The starting design is an antibody Fv that rests loops from both chains against small ribosomal subunit protein bS6 of Francisella tularensis subsp. tularensis. Every structure and outcome here is predicted, not measured.

Target: MKHYEVVLMIHPDQSDQLDAMLGKYRGIIEEKGGKIHRFEDWGRRQLAYPIEKLHKAHYVLFNIECPTESLEKLQESLRYNDAILRRLVIATKEAITEPSVMMESNEKEVI

Starting design: VH: EVTLKESGPALVKPTQTLTLTCTFSGFSLGAWDVKVGWIRQPPGKALEWLANIMFLDSKYYNPSLKNRLTISKDTSKNQVVLTMTNMDPVDTATYYCARVLLLAFDVWGQGTMVTVSS VL: DIQMTQSPSSLSASVGDRVTITCLASEDIYRQLAWYQQKPGKAPKLLIYAAKKLQSGVPSRFSGSGSGTDYTLTISSLQPEDFATYYCQQGDSRLKTFGGGTKVEIK

Folding the sequences together gives this model.
Amino acid sequence: MKHYEVVLMIHPDQSDQLDAMLGKYRGIIEEKGGKIHRFEDWGRRQLAYPIEKLHKAHYVLFNIECPTESLEKLQESLRYNDAILRRLVIATKEAITEPSVMMESNEKEVI
Amino acid sequence: EVTLKESGPALVKPTQTLTLTCTFSGFSLGAWDVKVGWIRQPPGKALEWLANIMFLDSKYYNPSLKNRLTISKDTSKNQVVLTMTNMDPVDTATYYCARVLLLAFDVWGQGTMVTVSS
Amino acid sequence: DIQMTQSPSSLSASVGDRVTITCLASEDIYRQLAWYQQKPGKAPKLLIYAAKKLQSGVPSRFSGSGSGTDYTLTISSLQPEDFATYYCQQGDSRLKTFGGGTKVEIK
Repeated sequence: MKHYEVVLMIHPDQSDQLDAMLGKYRGIIEEKGGKIHRFEDWGRRQLAYPIEKLHKAHYVLFNIECPTESLEKLQESLRYNDAILRRLVIATKEAITEPSVMMESNEKEVI
Repeated sequence: EVTLKESGPALVKPTQTLTLTCTFSGFSLGAWDVKVGWIRQPPGKALEWLANIMFLDSKYYNPSLKNRLTISKDTSKNQVVLTMTNMDPVDTATYYCARVLLLAFDVWGQGTMVTVSS
Repeated sequence: DIQMTQSPSSLSASVGDRVTITCLASEDIYRQLAWYQQKPGKAPKLLIYAAKKLQSGVPSRFSGSGSGTDYTLTISSLQPEDFATYYCQQGDSRLKTFGGGTKVEIK
């Protein structure tokens, strides 16, 4: 069991597919005894630079604990999902359960 | 068939805390993908969103009210609870709970009228 | 916060009329828009989600259209049971905003 932080950048036209995606990804993570310790929906946010002519993406964050095999299966599933513009997966030392700074009202500030 | 029902006091005095309960049948809150929101409507006025409880118990609040609202769920009772502090006569409204599906509210409770007065 | 401007605030129409109601968002909402019908003393009922997708059990005379900031609900041939107030709603998982409503009355 290892800990990971996952950030997904989702095509802004595909926000209504989020429920189905999360159900699928939760199943992959939990199938072998993994857990999701934190999930945050950051909504549609301005990109620092355009991706495929898009100026916004729908961001989600989750912190997971799972076997390496479950992470590999998750990464494969993410790769084949055309709605995922970018994905970032970082190994972490421990479960993270506290709200991130992105859940504060910071849309009116730089950062 | 999925149904939701609101329950709570019909009358609340100013400054008191309102506690409303949404009870479900036809689906289980134990599933990680069950999502519920609260919406209110003052008499003769438009709908106003209050709060959602979403995937993995993530919670989202109307920013203008977030310091007064708390949403939680009790999976053993198939209930979602909304607490709203420091009630005022302007908070007089019909309060609805509703299931969230595909970023919309697809199934609504019948609503419960809450009057805030001395 | 995203503001929703719904127009008109009220309208009068006859049975059989084509009725059009609009919602204008203060910024692009990427077709994440729903339409609701509400009759007096009743809870709202979902008609349209994702701007144009018809909810199960809703008559085909209801349709939704639009993209970007401009969205429209159309009733192709108004029926007696369609006299109600209609609301649009936008939002992602974090934030929901309703329009001010449009009351459709008998002429």

Numbering runs sequentially along each chain, not by an antibody scheme. Heavy-chain W32, F55 and L56 cover a patch around target L22, R26, I36 and F39. Heavy-chain Y60 and light-chain R94 hydrogen-bond to a target strand, while light-chain Y30 lies among target P12, D13, R44 and K56. Salt bridges join heavy-chain K35 to target D19, and light-chain E27, R31 and K53 to target K56, D13 and D16, respectively. This is our baseline, and any variant that beats the baseline takes its place.

Q: Light-chain D92 only grazes target G43 and R44. Does D92H reduce predicted binding?

A: Yes, sharply. The variant cannot be placed on the target with confidence. Perhaps the negative charge near target R44 matters despite the slight contact.

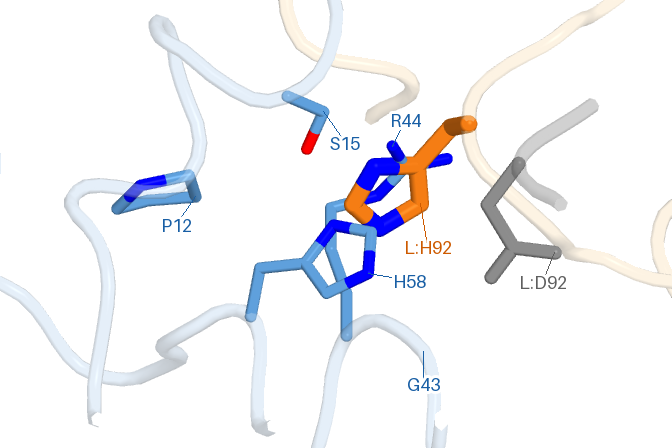
Light-chain D92H overlaid on the baseline pose, with the old side chain gray, the new one orange, and target residues including G43 and R44 blue. Throughout, dashed lines are the polar contacts of just the one model drawn; the text goes by what most predictions agree on, which may be fewer bonds.

Q: Light-chain R94 lies against target W42 and hydrogen-bonds to its backbone, close to the like-charged target R45. What's the verdict on R94E?

A: Unfavourable, with much weaker predicted binding and no reliable pose. Reversing the charge could ease repulsion, but arginine's hold on target W42 is probably worth more.

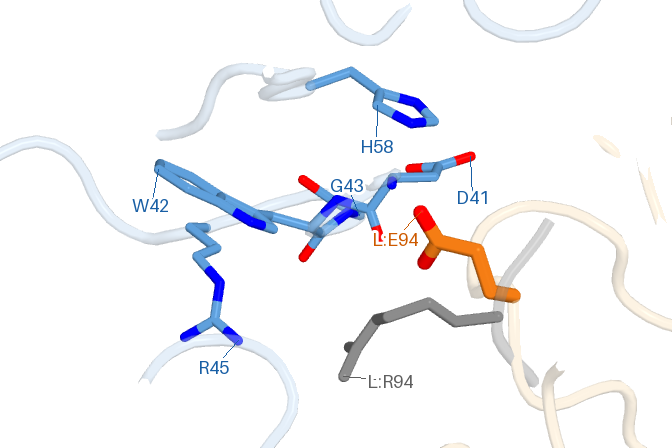
Light-chain R94E overlaid on the baseline pose, beside target W42 and R45.

Q: Heavy-chain L103 rests on target S15, and light-chain D92 skirts target G43 and R44. Would you keep a variant with L103K and D92Q, or drop it?

A: Drop it; predicted binding suffers badly, and no dependable pose emerges. Both replacements make the binder more positive, but we cannot apportion the blame.

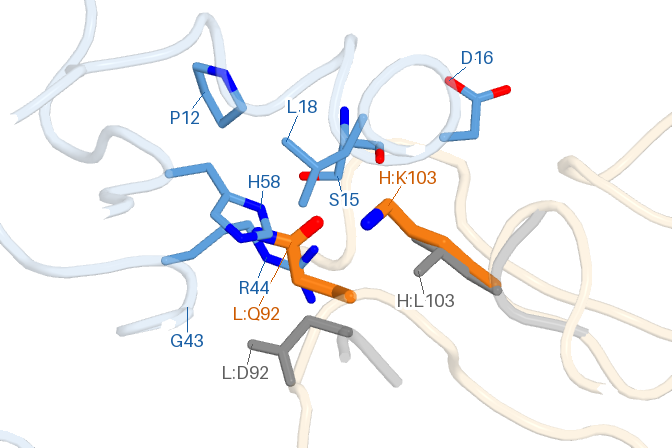
Heavy-chain L103K and light-chain D92Q overlaid on the baseline pose, near target S15, D16 and R44.

Q: Consider light-chain D92 again, at the edge of target G43 and R44. Does the nonpolar replacement D92L weaken modelled binding?

A: Yes, greatly, leaving the pose uncertain. Leucine branches much as aspartate does, so shape alone seems insufficient here.

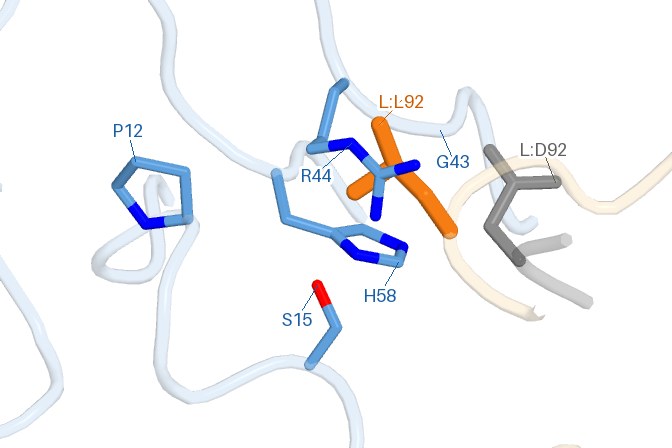
Light-chain D92L overlaid on the baseline pose, near target G43, R44 and H58.

Q: What's the verdict on light-chain D92Y, which puts an aromatic ring where aspartate brushes target G43 and R44?

A: Unfavourable: computed binding is far weaker, with no trustworthy pose. Histidine, leucine and tyrosine each fare badly alone, suggesting that this spot needs a small acidic side chain.

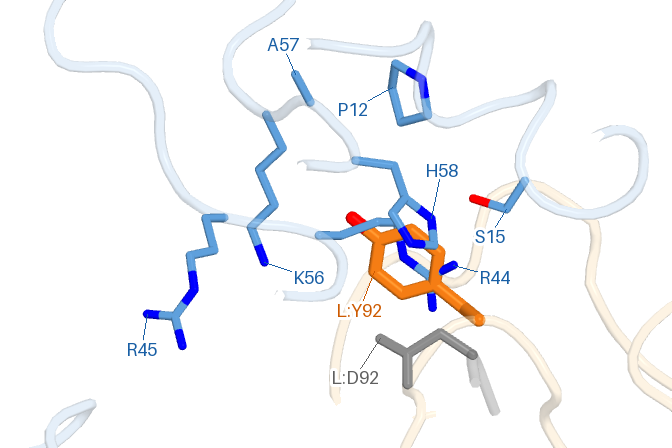
Light-chain D92Y overlaid on the baseline pose, among target R44, K56 and H58.

Q: Heavy-chain S58 hardly reaches target F39. Would you keep S58N or drop it?

A: Keep it; predicted binding improves, and N58 enters the baseline. The asparagine settles against target M103, plausibly because it reaches farther than serine.

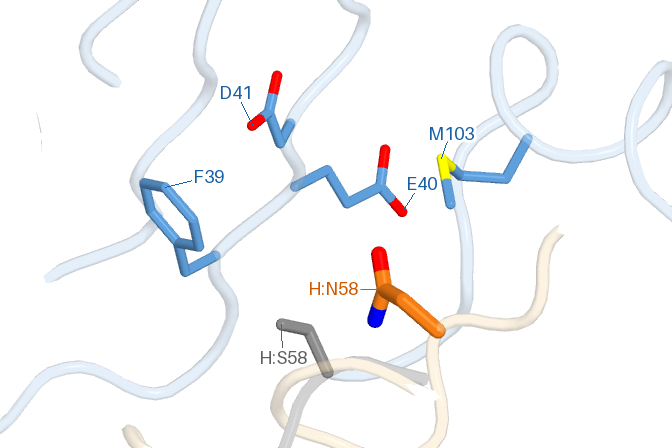
Heavy-chain S58N beside target F39, D41 and M103.

Q: Heavy-chain N58 now meets target M103, while heavy-chain L101 just brushes target D19. Do N58L and L101G together reduce predicted binding?

A: No, it holds about level, so the baseline stays. Heavy-chain L58 lies against target F39 and E40, G101 still grazes target D19, and heavy-chain W32 gains target L22. Gains and losses may cancel.

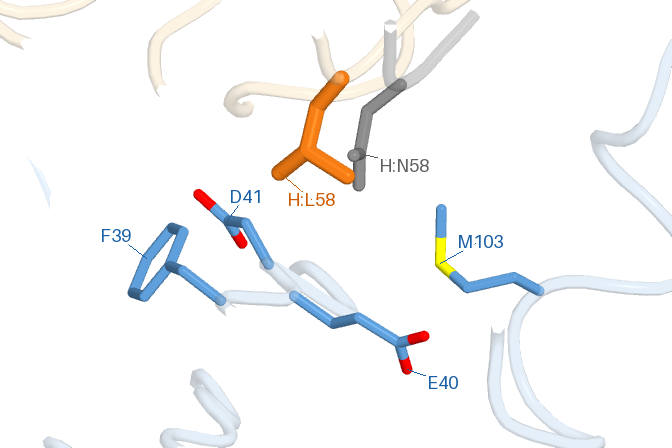
Heavy-chain N58L beside target F39, E40 and M103.

Q: In the baseline, light-chain Q32 touches target S15 and hydrogen-bonds to target D16 and the backbone of target D13. What's the verdict on Q32N?

A: Unfavourable, with a steep fall in predicted binding and no settled pose. The amide survives on a side chain one carbon shorter, so reach is the likely problem.

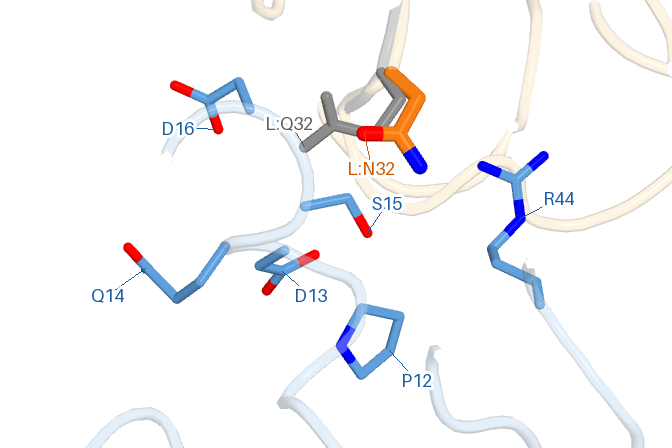
Light-chain Q32N overlaid on the baseline pose, near target D13, S15 and D16.

Q: Heavy-chain Y61 skims target N106 and K108, and light-chain Y30 nestles among target P12, D13, R44 and K56. Would you keep Y61Q with Y30R?

A: Drop the pair; expected binding suffers heavily, and the pose is unresolved. Arginine may be repelled by target R44 and K56, though neither replacement is tested alone.

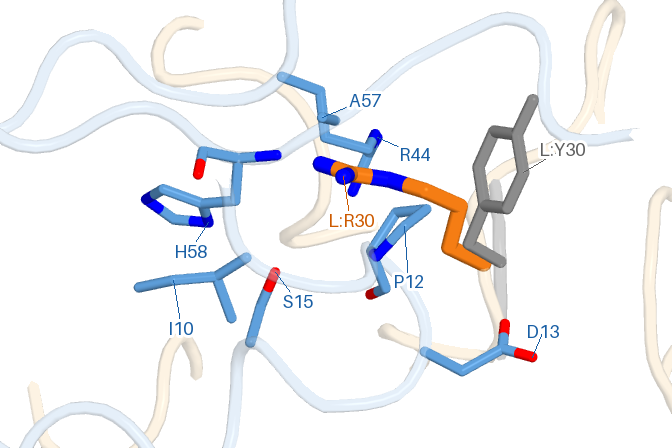
Light-chain Y30R overlaid on the baseline pose, near target P12, D13 and R44.

Q: Heavy-chain W32 covers target R26, I36 and F39, and the backbone of heavy-chain L102 hydrogen-bonds to target D19. Do W32Y and L102S lower predicted binding?

A: No, they raise it, and both join the baseline. Tyrosine retains only target R26. Serine keeps the bond to target D19 and adds one to the backbone of target D16. That may explain the gain, but this pair alone cannot tell us.

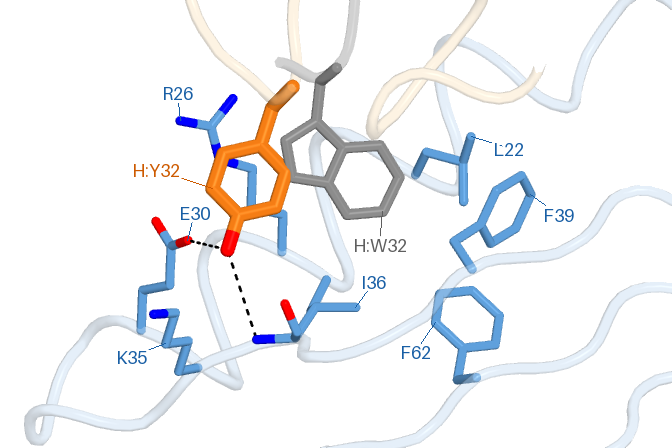
Heavy-chain W32Y beside target R26, I36 and F39.

Q: Light-chain Y30 contacts target P12, R44 and K56, while light-chain R94 holds target W42. What's the verdict on Y30L with R94H?

A: Unfavourable, with far weaker modelled binding and no reliable placement. The shorter side chains may fail to span these contacts, and either could be responsible.

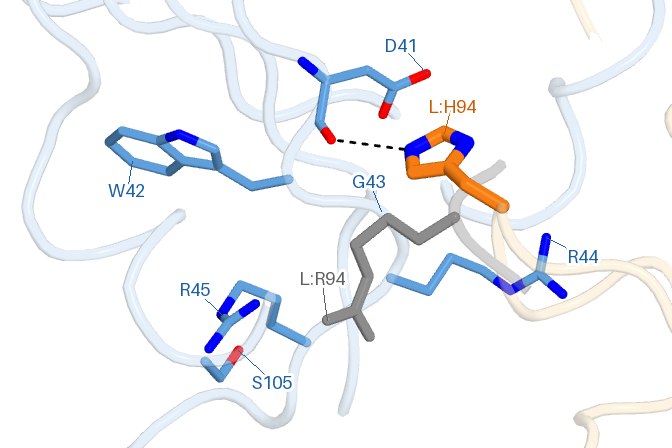
Light-chain R94H near target W42, R44 and R45.

Q: Heavy-chain Y60 hydrogen-bonds to the backbone of target D41 and leans on target M103. Would you keep Y60A or drop it?

A: Drop it; predicted binding suffers severely, and no clear pose remains. Alanine has neither ring nor hydroxyl, so an anchor is probably lost.

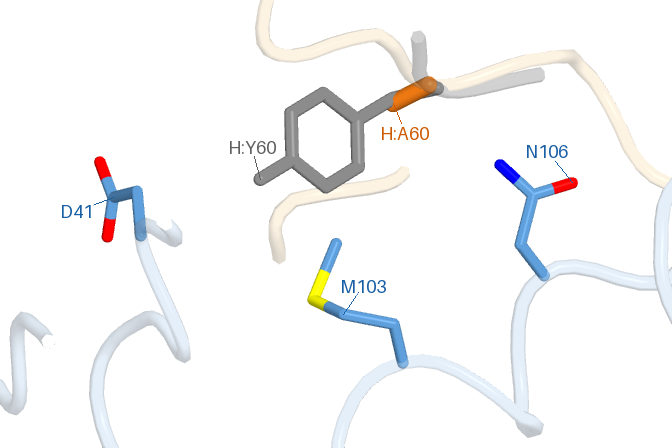
Heavy-chain Y60A near target D41, M103 and N106.

Q: Heavy-chain Y32 rests on target R26. Does going back with Y32W reduce computed binding?

A: No, it increases it, and W32 returns to the baseline. The larger ring also reaches target I36, a plausible advantage. Light-chain G91 and D92 gain hydrogen bonds to target R44, though heavy-chain F55 and L103 lose some packing. Only heavy-chain L102S now separates this design from the S58N variant, so serine earns credit for the earlier gain.

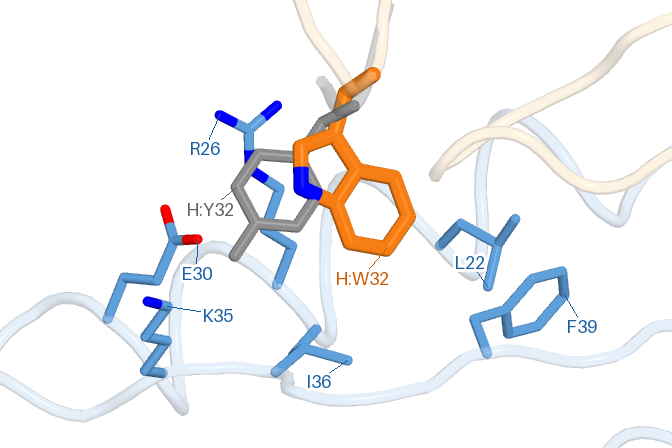
Heavy-chain Y32W beside target L22, R26 and I36.

Q: Heavy-chain Y60 engages target D41 and M103, and light-chain Y30 meets target P12, D13, R44 and K56. What's the verdict on Y60T with Y30T?

A: Unfavourable: predicted binding is much weaker, and the pose moves. Heavy-chain T60 merely grazes target N106. Light-chain T30 hydrogen-bonds to target R44 and touches target K56, but light-chain E27 loses its salt bridge. The new polar contacts apparently cannot make up for the rings.

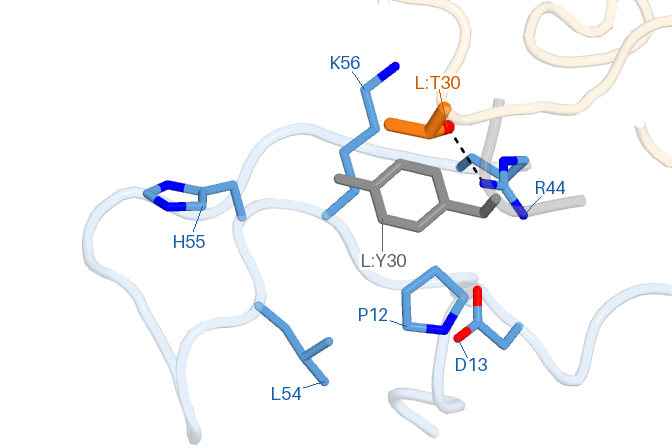
Light-chain Y30T among target P12, R44 and K56.

Q: Heavy-chain W32 lies on target R26 and I36, and heavy-chain N58 now hydrogen-bonds to the backbone of target F39. Would you keep W32P with N58L?

A: Drop it; modelled binding falls a long way. Leucine lies along target F39, E40 and D41, while proline makes no lasting contact. Since N58L is tolerated in an earlier pairing, proline is the likelier cause.

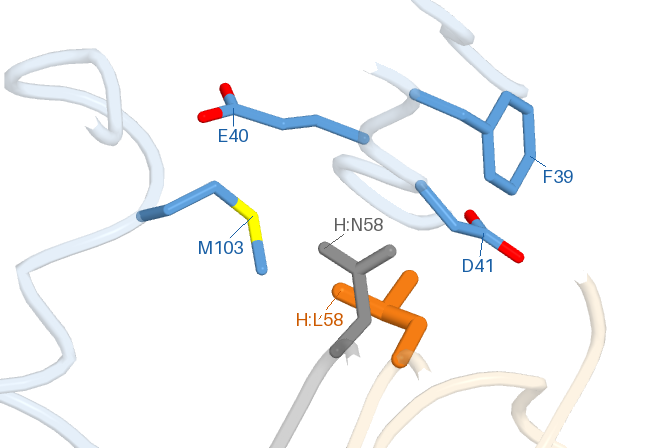
Heavy-chain N58L alongside target F39, E40 and D41.

Q: Heavy-chain L56 sits against target R38 and F39, and light-chain R31 now only brushes target D13 and Q14. Do L56Y and R31I reduce predicted binding?

A: No, they increase it, and both enter the baseline. Tyrosine contacts target I36 and F39 and hydrogen-bonds to the I36 backbone, while isoleucine rests on target D13. Nearby, heavy-chain N58 gains a bond to the backbone of target D41. Added backbone bonding may help, but neither replacement can claim the gain alone.

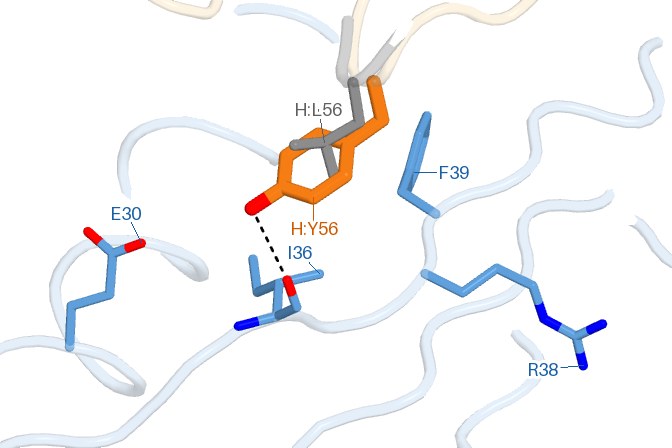
Heavy-chain L56Y beside target I36, R38 and F39.

Q: Heavy-chain F55 touches target L22 and F39. Heavy-chain N58 bonds to the target backbone at F39 and D41 and meets target M103. What's the verdict on F55V with N58L?

A: Neutral. Predicted binding is about unchanged, and the baseline stands. Valine keeps target F39, leucine meets target F39 and E40, and heavy-chain W32 gains target G23. Fresh packing may offset the lost hydrogen bonds.

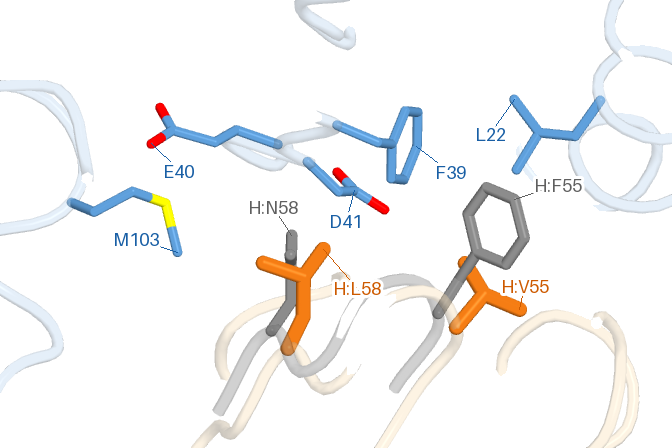
Heavy-chain F55V and N58L near target L22, F39 and E40.

Q: Heavy-chain Y61 has no consistent target contact, and light-chain I31 rests on target D13. Would you keep Y61T with I31R?

A: Drop it; predicted binding suffers greatly. Arginine forms a salt bridge with target D13 and threonine stays out of contact, but light-chain Q32 loses its hold on target P12, D13 and S15. That loss may matter, or heavy-chain Y61 may support its own loop; the contacts do not settle it.

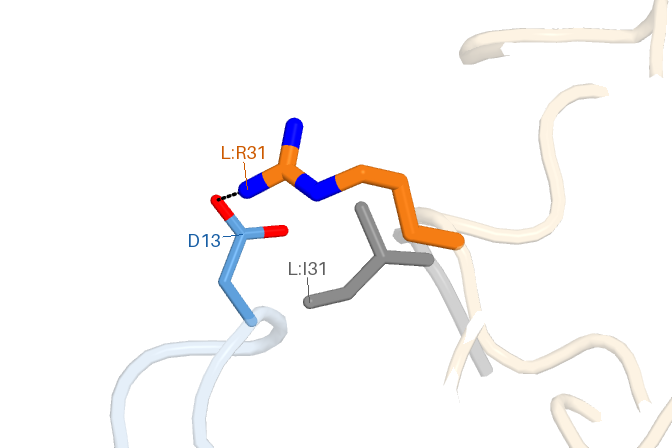
Light-chain I31R beside target D13.

The best design overall carries heavy-chain L56Y, S58N and L102S with light-chain R31I, and is predicted to bind far better than the start, in a confidently modelled pose.

Final design: VH: EVTLKESGPALVKPTQTLTLTCTFSGFSLGAWDVKVGWIRQPPGKALEWLANIMFYDNKYYNPSLKNRLTISKDTSKNQVVLTMTNMDPVDTATYYCARVLSLAFDVWGQGTMVTVSS VL: DIQMTQSPSSLSASVGDRVTITCLASEDIYIQLAWYQQKPGKAPKLLIYAAKKLQSGVPSRFSGSGSGTDYTLTISSLQPEDFATYYCQQGDSRLKTFGGGTKVEIK

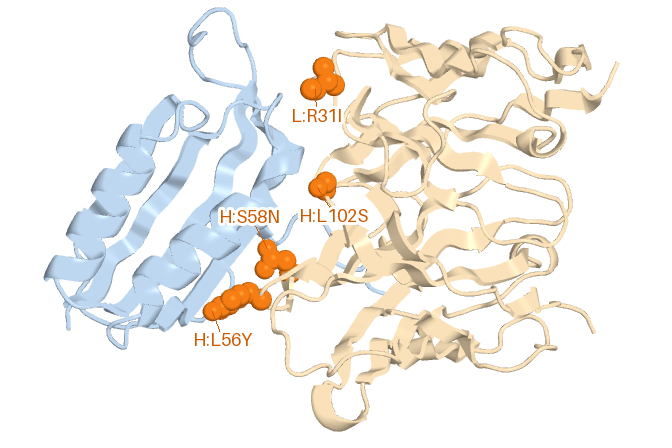
The final complex, with the target pale blue, the binder pale orange, and side chains that differ from the start as orange spheres.

So what does this target want? The predictions favour side chains that combine packing with hydrogen bonds to its backbone: tyrosines at heavy-chain 56 and 60 for target I36 and D41, serine at heavy-chain 102 for target D16, glutamine at light-chain 32 for target P12 and D13, and arginine at light-chain 94 for target W42. They also favour tryptophan at heavy-chain 32, aspartate at light-chain 92 beside target R44 and, judging only from paired replacements, light-chain Y30 and I31. Salt bridges from heavy-chain K35 and light-chain E27 and K53 complete the interface, while heavy-chain 55, 58 and 101 appear more forgiving.

The predictions argue against trimming the rings at heavy-chain 32 and 60 or light-chain 30, shortening light-chain Q32, removing the acid at light-chain 92, or reversing the charge of light-chain R94 merely because target R45 is nearby.